User: Here is the target, a CBS domain protein from Conexivisphaera calida: MEEVMTRSPPTVDPSKTLREAALLMASRQANFLLVVEDGRPLGIVTSMDMVVRGIARGLDVDRTPVRAVMSSPSYTASPTERLEEAAARMAKMRLRRLAVVDGEGHVVGVLTSDDIARWLAKTKGFQDALLNAICQYSEPPSEMPYM

And the starting minibinder: DELTEKERKEVISNSASIYKKTKSYEKKGKLSSKSAKKAKKFFFDFLKILNPKYYEEFIKKIN

Folding the sequences together gives this model.
Amino acid sequence: MEEVMTRSPPTVDPSKTLREAALLMASRQANFLLVVEDGRPLGIVTSMDMVVRGIARGLDVDRTPVRAVMSSPSYTASPTERLEEAAARMAKMRLRRLAVVDGEGHVVGVLTSDDIARWLAKTKGFQDALLNAICQYSEPPSEMPYM
Amino acid sequence: DELTEKERKEVISNSASIYKKTKSYEKKGKLSSKSAKKAKKFFFDFLKILNPKYYEEFIKKIN
């Protein structure tokens, strides 16, 4: 996970305006921001969200907070989660982004569909690991861990 | 953030290779039909989410 994920994700406070979010997207050359409050992920706002949910609805970009147009809740992954399992979950749930959070629920990164794609471009040595994660292929049943 | 042309080609090529390995394992009895169906659905769903053109190229490459 940590070798593939984006470690410095673009973030924004939910109270920031749509204009402030757009300026941050421009300066970071990003098409999304993680919406984060007190280090915790609340949701994701994309440039399309601002167009469709903000501008198209006639909202005032200087007065409308990001929380009003963001997609919530923010779906998450652990930094210790296997990349293959996170990728399978993203595909199944049709998610382009997962906030990566530590054991206290604080954002430490973001995993994007582009991160997964770059990994697939380089994955010549990990094809069997990916198949196992997607399919649970060839593993015999084992006793469940207790606790 | 945007994939390069080289990365795009490698994503499609590696996805096709992994998918073909899935079919081989199913034929050899090393992968159940249910698991093979899950693997197929992963590549279809993921490549569609990533870029519909990549999905179309993947389909052509595995046929």

How does it sit?

Expert: Its first helix runs along target residues from Ala117 to Leu131, while its second sets Phe42, Phe46 and Ile49 against target helices and the Arg94–Arg96 loop. Residues numbered up to 63 here are the binder's; higher numbers are the target's. All structures and binding outcomes are computed, with no experiment behind them.

User: Binder Asn14 hydrogen-bonds to the backbone of target Leu120 and Ala121. Does the N14Y variant lose affinity?

Expert: Yes, predicted affinity is lost, so Asn14 stays. The variant cannot be placed reliably; tyrosine may be too large to reproduce those bonds.

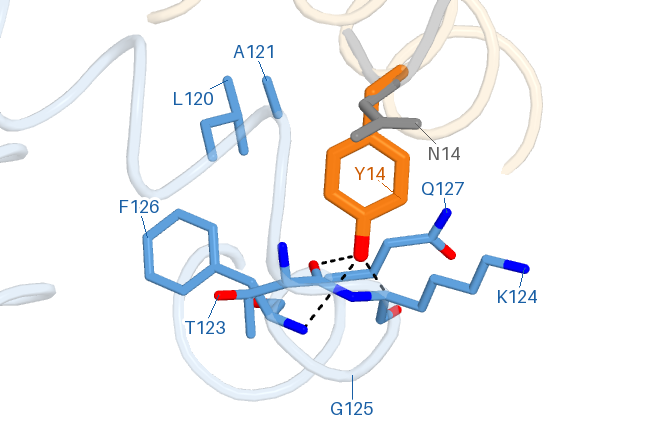
N14Y near target Leu120, Ala121 and Lys124, with the old side chain gray, the new orange and target residues blue. Only one of the repeated predictions is pictured each time, with dashes for its possible hydrogen bonds; the text goes by what most predictions agree on, which may be fewer bonds.

User: Thr22 rests against Leu131. How does T22V affect the thermodynamic favourability of binding?

Expert: It is essentially unaffected in the prediction, so Thr22 stays. Valine also meets Leu131, suggesting the hydroxyl adds little.

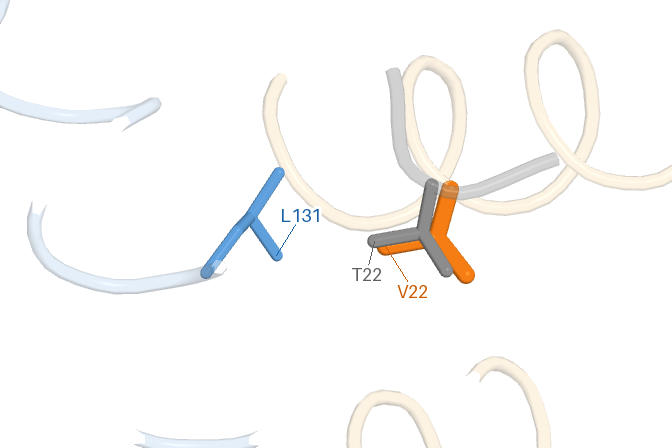
T22V beside target Leu131.

User: Ile49 touches Ala91, Arg94 and Arg96, with a backbone hydrogen bond to Arg96. How's binding affected by I49L?

Expert: Positively, as modelled, making this the best design so far. Leucine keeps the bond and trades Ala91 for Leu95, while binder Phe46 picks up Ala91. Its shape may suit the loop in this setting.

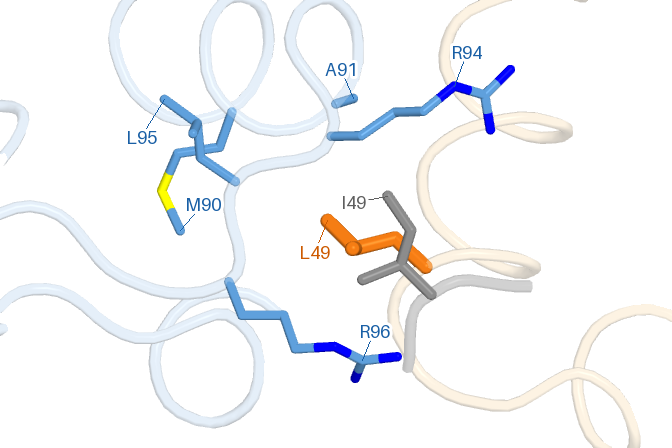
I49L beside target Ala91, Arg94, Leu95 and Arg96.

User: Loop residue Leu31 grazes Cys135. Would you keep L31M or drop it?

Expert: Either way; predicted binding hardly shifts, and Leu31 stays. Methionine finds no lasting contact, so this position probably contributes little.

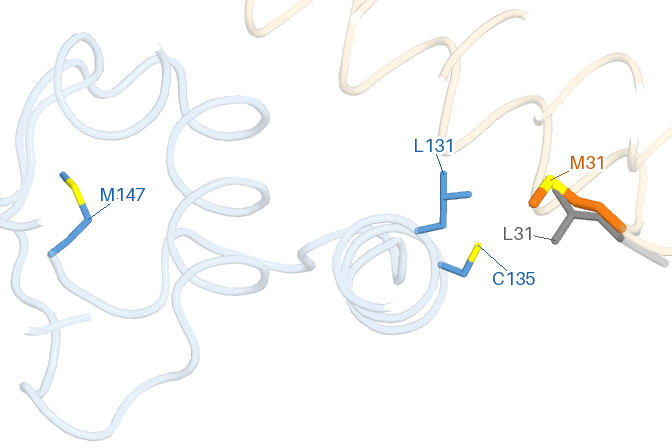
L31M with target Leu131 and Cys135.

User: Lys21 forms a salt bridge with Asp128; Lys41 has no stable partner. Does the K21L, K41S variant lose affinity?

Expert: No, it gains predicted affinity, and both mutations carry forward. Leu21 lies against Gln127, Asp128 and Leu131, binder Ile18 reaches Leu130, and Ser41 remains free. Nonpolar packing may outweigh the salt bridge, though neither mutation is tested alone.

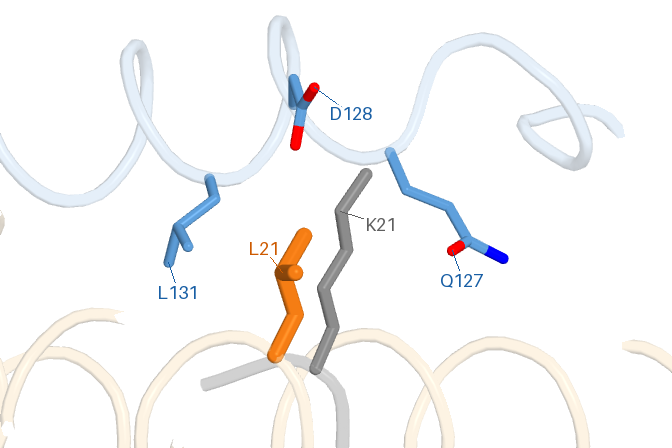
K21L beside target Gln127, Asp128 and Leu131.

User: Glu7 pairs with Arg118, and Phe42 covers Ala87, Ala88, Ala91 and Ile134. What do E7Q and F42V do to the favourability of binding?

Expert: It goes down sharply in the prediction, so neither is kept. Gln7 touches Ala121 instead, and Val42 holds only Ile134. Losing the salt bridge and the broad ring could both matter.

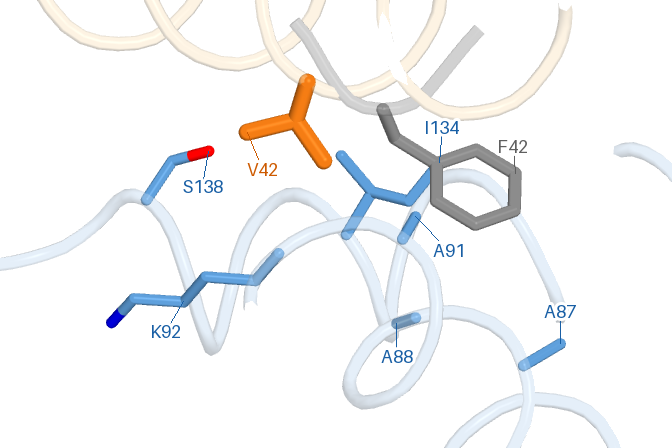
F42V with target Ala87, Ala88, Ala91 and Ile134.

User: Glu2 skims Asp114 and Arg118, and Thr22 now only brushes Leu131. How's binding affected by E2N with T22A?

Expert: Positively, by prediction, and both are adopted. Asn2 makes backbone hydrogen bonds to Asp114 and Arg118, and Ala22 settles against Leu131, although binder Asp1 now sits near the like-charged Asp114. Removing Glu2's charge may help, as may closer packing at 22.

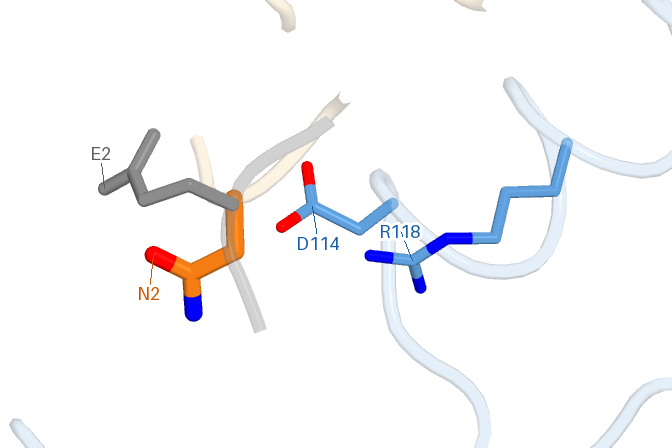
E2N beside target Asp114 and Arg118.

User: Asn14 still bonds to the target backbone and also touches Lys124; Ala22 meets Leu131. Would you keep N14T with A22Q?

Expert: Drop it; predicted binding suffers badly. Thr14 merely rests on Leu120, while Gln22 still meets Leu131. The lost hydrogen bonds are a plausible cause, but glutamine's bulk could contribute.

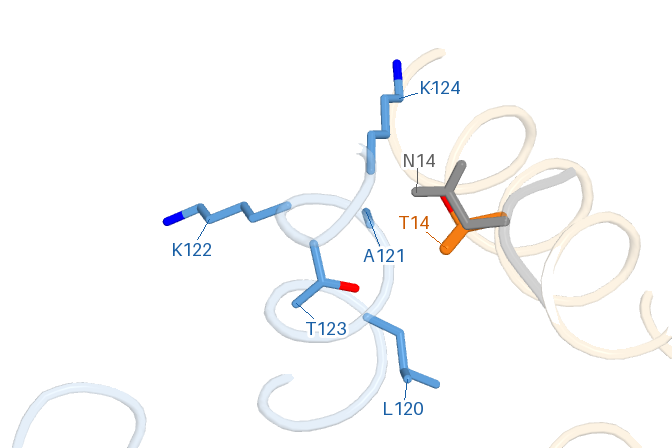
N14T near target Leu120, Ala121 and Lys124.

User: Tyr25 hydrogen-bonds to Asp128 and touches Leu131; Leu49 lines Arg94, Leu95 and Arg96. Does the Y25F, L49A variant lose affinity?

Expert: Yes, much predicted affinity is lost, and both are discarded. There is no trustworthy arrangement to show why, though the step removes both a bonding hydroxyl and most of a packed side chain.

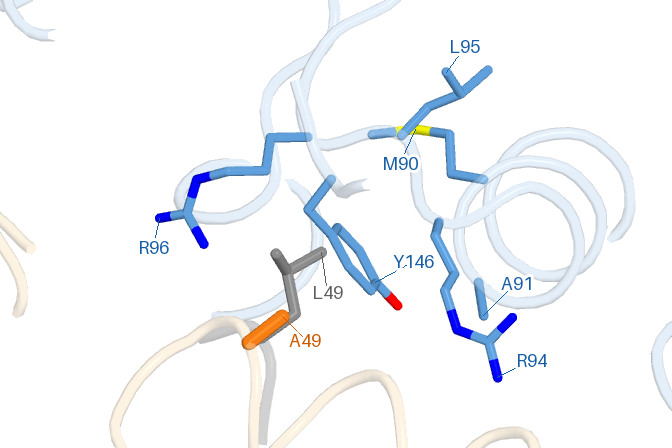
L49A with target Arg94, Leu95 and Arg96.

User: Asp1 lies near Asp114, and Ser35 touches Cys135. How does the favourability of binding respond to D1S with S35N?

Expert: It goes up, as computed, and both join the best design so far. Ser1 hydrogen-bonds to Asp114, Asn35 keeps Cys135, and binder Lys38 gains Ser138. Replacing repulsion with a hydrogen bond is a likely benefit, though Asn35 may share the credit.

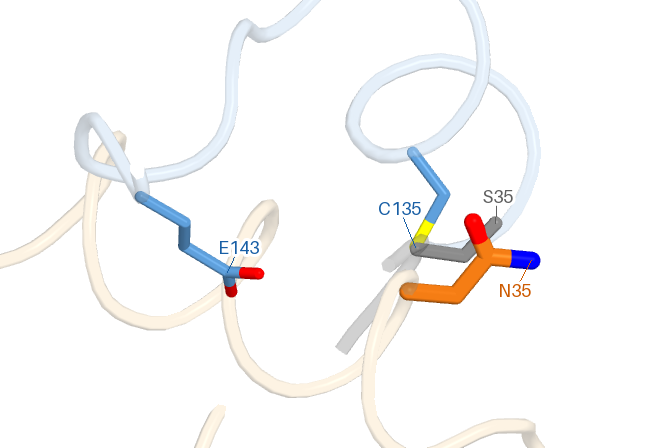
S35N with target Cys135 and Glu143.

User: Glu10 touches Ala121, and Leu49 lies along the target loop. How's binding affected by E10P with L49Q?

Expert: Negatively, in the model, so neither stays. Pro10 retains Ala121, and Gln49 adds hydrogen bonds to Ser113 and the Leu95 backbone, but binder Ile18, Leu21 and Phe43 lose nonpolar contacts. Proline may strain the first helix, and the new bonds may not repay burying a polar group.

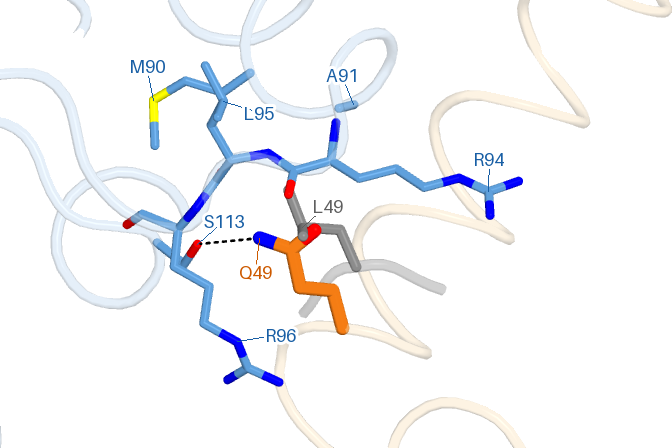
L49Q near target Arg94, Leu95, Arg96 and Ser113.

User: Ser1 bonds to Asp114, and Leu49 spans Arg94 to Arg96. Keep or drop S1D with L49S?

Expert: Drop it; expected binding suffers greatly. Asp1 faces Asp114 again, and Ser49 retains only the backbone bond to Arg96. Repulsion and lost packing probably both count.

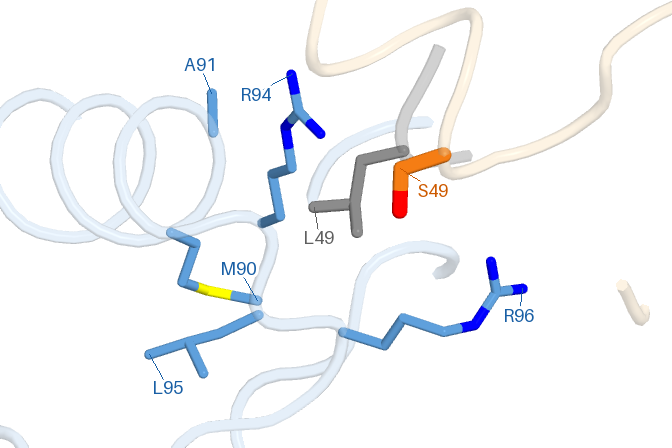
L49S with target Arg94, Leu95 and Arg96.

User: Asn2 has backbone bonds to Asp114 and Arg118; Phe42 covers the alanine patch and Ile134. Does the N2Q, F42K variant lose affinity?

Expert: Yes, predicted affinity falls steeply, and neither is kept. The binder shifts, Gln2 scarcely reaches its partners, and Lys42 turns to Cys135 and Gln136. A charge probably suits that nonpolar patch poorly, though the bonds lost at position 2 may also matter.

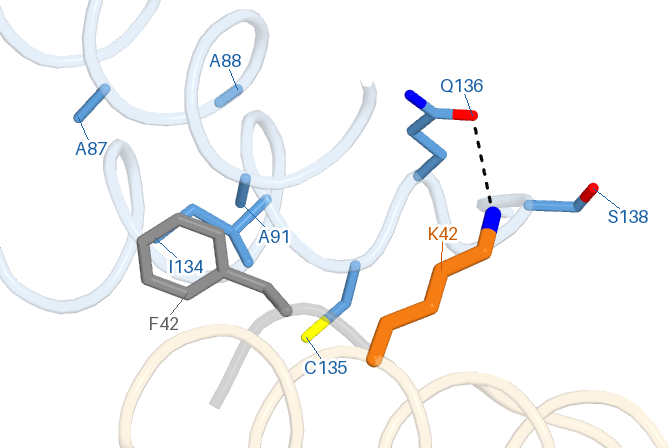
F42K with target Ala87, Ala91, Ile134, Cys135 and Gln136.

User: Glu10 meets Ala121, and Leu50, just past the second helix, touches Ser113 and Ala117. How do E10L and L50I affect the favourability of binding?

Expert: It is predicted to go down, so both are dropped. Leu10 keeps Ala121, but Ile50 loses Ser113 and binder Leu3 loses Asp114. Isoleucine's branching may fit less well, though Leu10's effect cannot be separated.

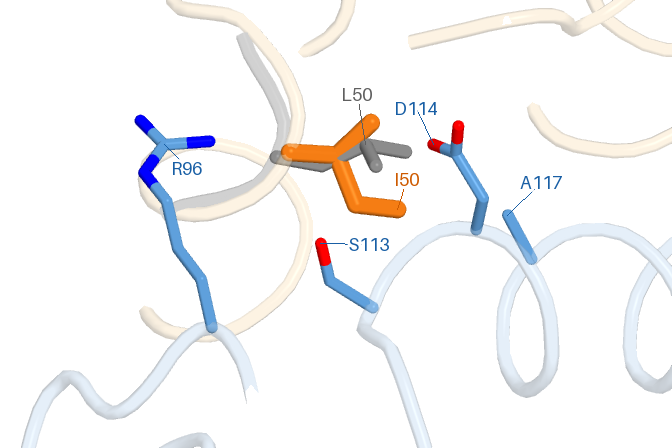
L50I with target Ser113, Asp114 and Ala117.

User: Thr4, in the opening loop, has no lasting target contact. How's binding affected by T4S?

Expert: It isn't, really, in the prediction, so Thr4 remains. Serine is equally unengaged, which probably explains it.

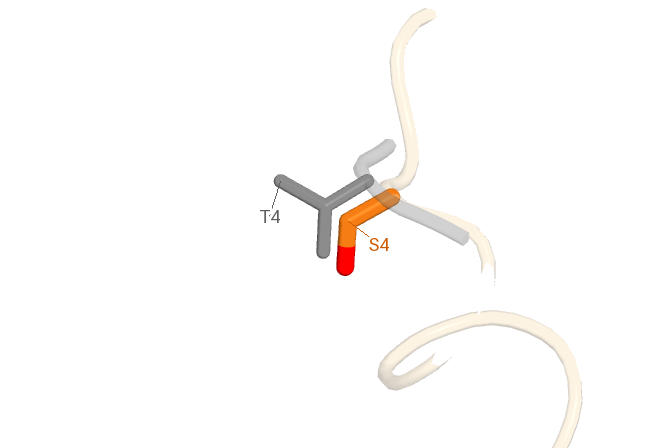
T4S, with no target residue close enough to draw.

User: Leu3 nestles against Asp114, Ala117 and Arg118; Ser41 grazes Glu139 and Pro141. Would you keep L3M with S41R?

Expert: Drop it; modelled binding suffers heavily. Met3 holds only Ala117, while Arg41 forms a salt bridge with Glu139 but approaches Lys92. Lost packing and repulsion may outweigh that bridge.

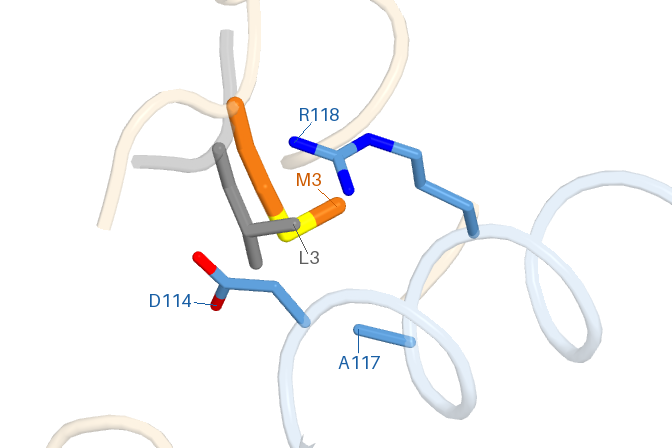
L3M with target Asp114, Ala117 and Arg118.

User: Leu49 still touches Arg94, Leu95 and Arg96. Does the L49I reversal lose affinity?

Expert: No, predicted affinity is about preserved, and Leu49 stays. Isoleucine keeps Arg94 and the backbone bond to Arg96, while binder Ser41 engages Glu139 and Pro141. Those contacts might compensate, so leucine's earlier advantage seems to depend on context.

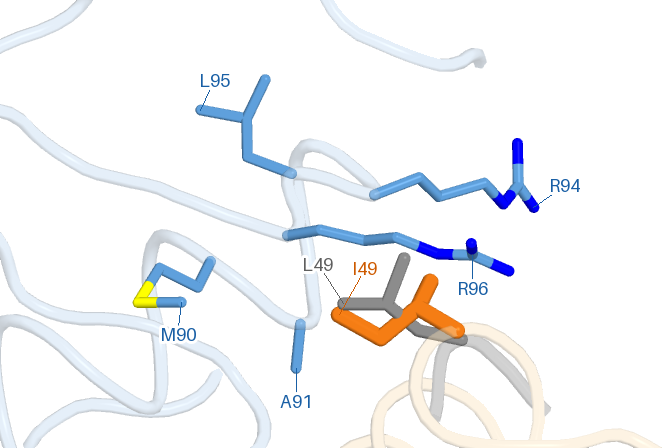
L49I with target Arg94, Leu95 and Arg96.

User: Which design is best overall?

Expert: The one carrying D1S, E2N, K21L, T22A, S35N, K41S and I49L. It has a confidently modelled interface and is predicted to bind far better than the start.

Its sequence: SNLTEKERKEVISNSASIYKLAKSYEKKGKLSSKNAKKAKSFFFDFLKLLNPKYYEEFIKKIN

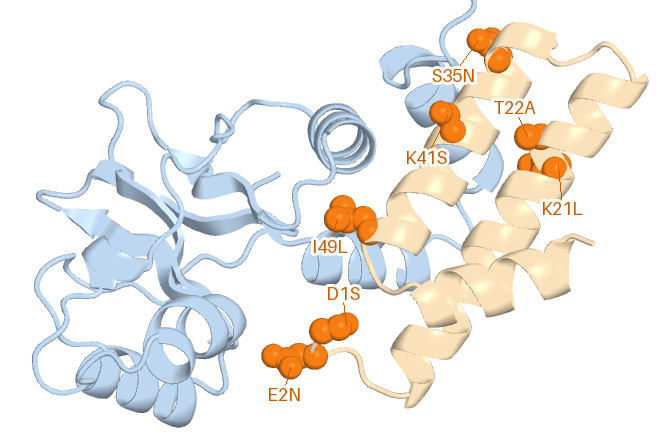
The final complex, with the target pale blue, the binder pale orange and side chains that differ from the start as orange spheres.

User: What does this target want from a binder?

Expert: The predictions favor a nonpolar core: Phe42 over the target's alanine patch and Ile134, Phe46 against Ile116 and Leu120, leucine or isoleucine at 49 along the Arg94 loop, and Leu3 and Leu50 around Ala117. Ile18, Leu21 and a compact residue at 22 cover target Leu131.

Around that core, they favor well-placed polar groups: Asn14 for the target backbone, Glu7 for Arg118, Tyr25 for Asp128, and neutral Ser1 and Asn2 near Asp114.

They argue against replacing Asn14 with tyrosine or threonine, small or charged residues at 42, small or polar ones at 49, and acidic ones beside target Asp114. Most of these preferences are inferred from paired mutations, and those for Ile18 and Phe46 from contacts alone.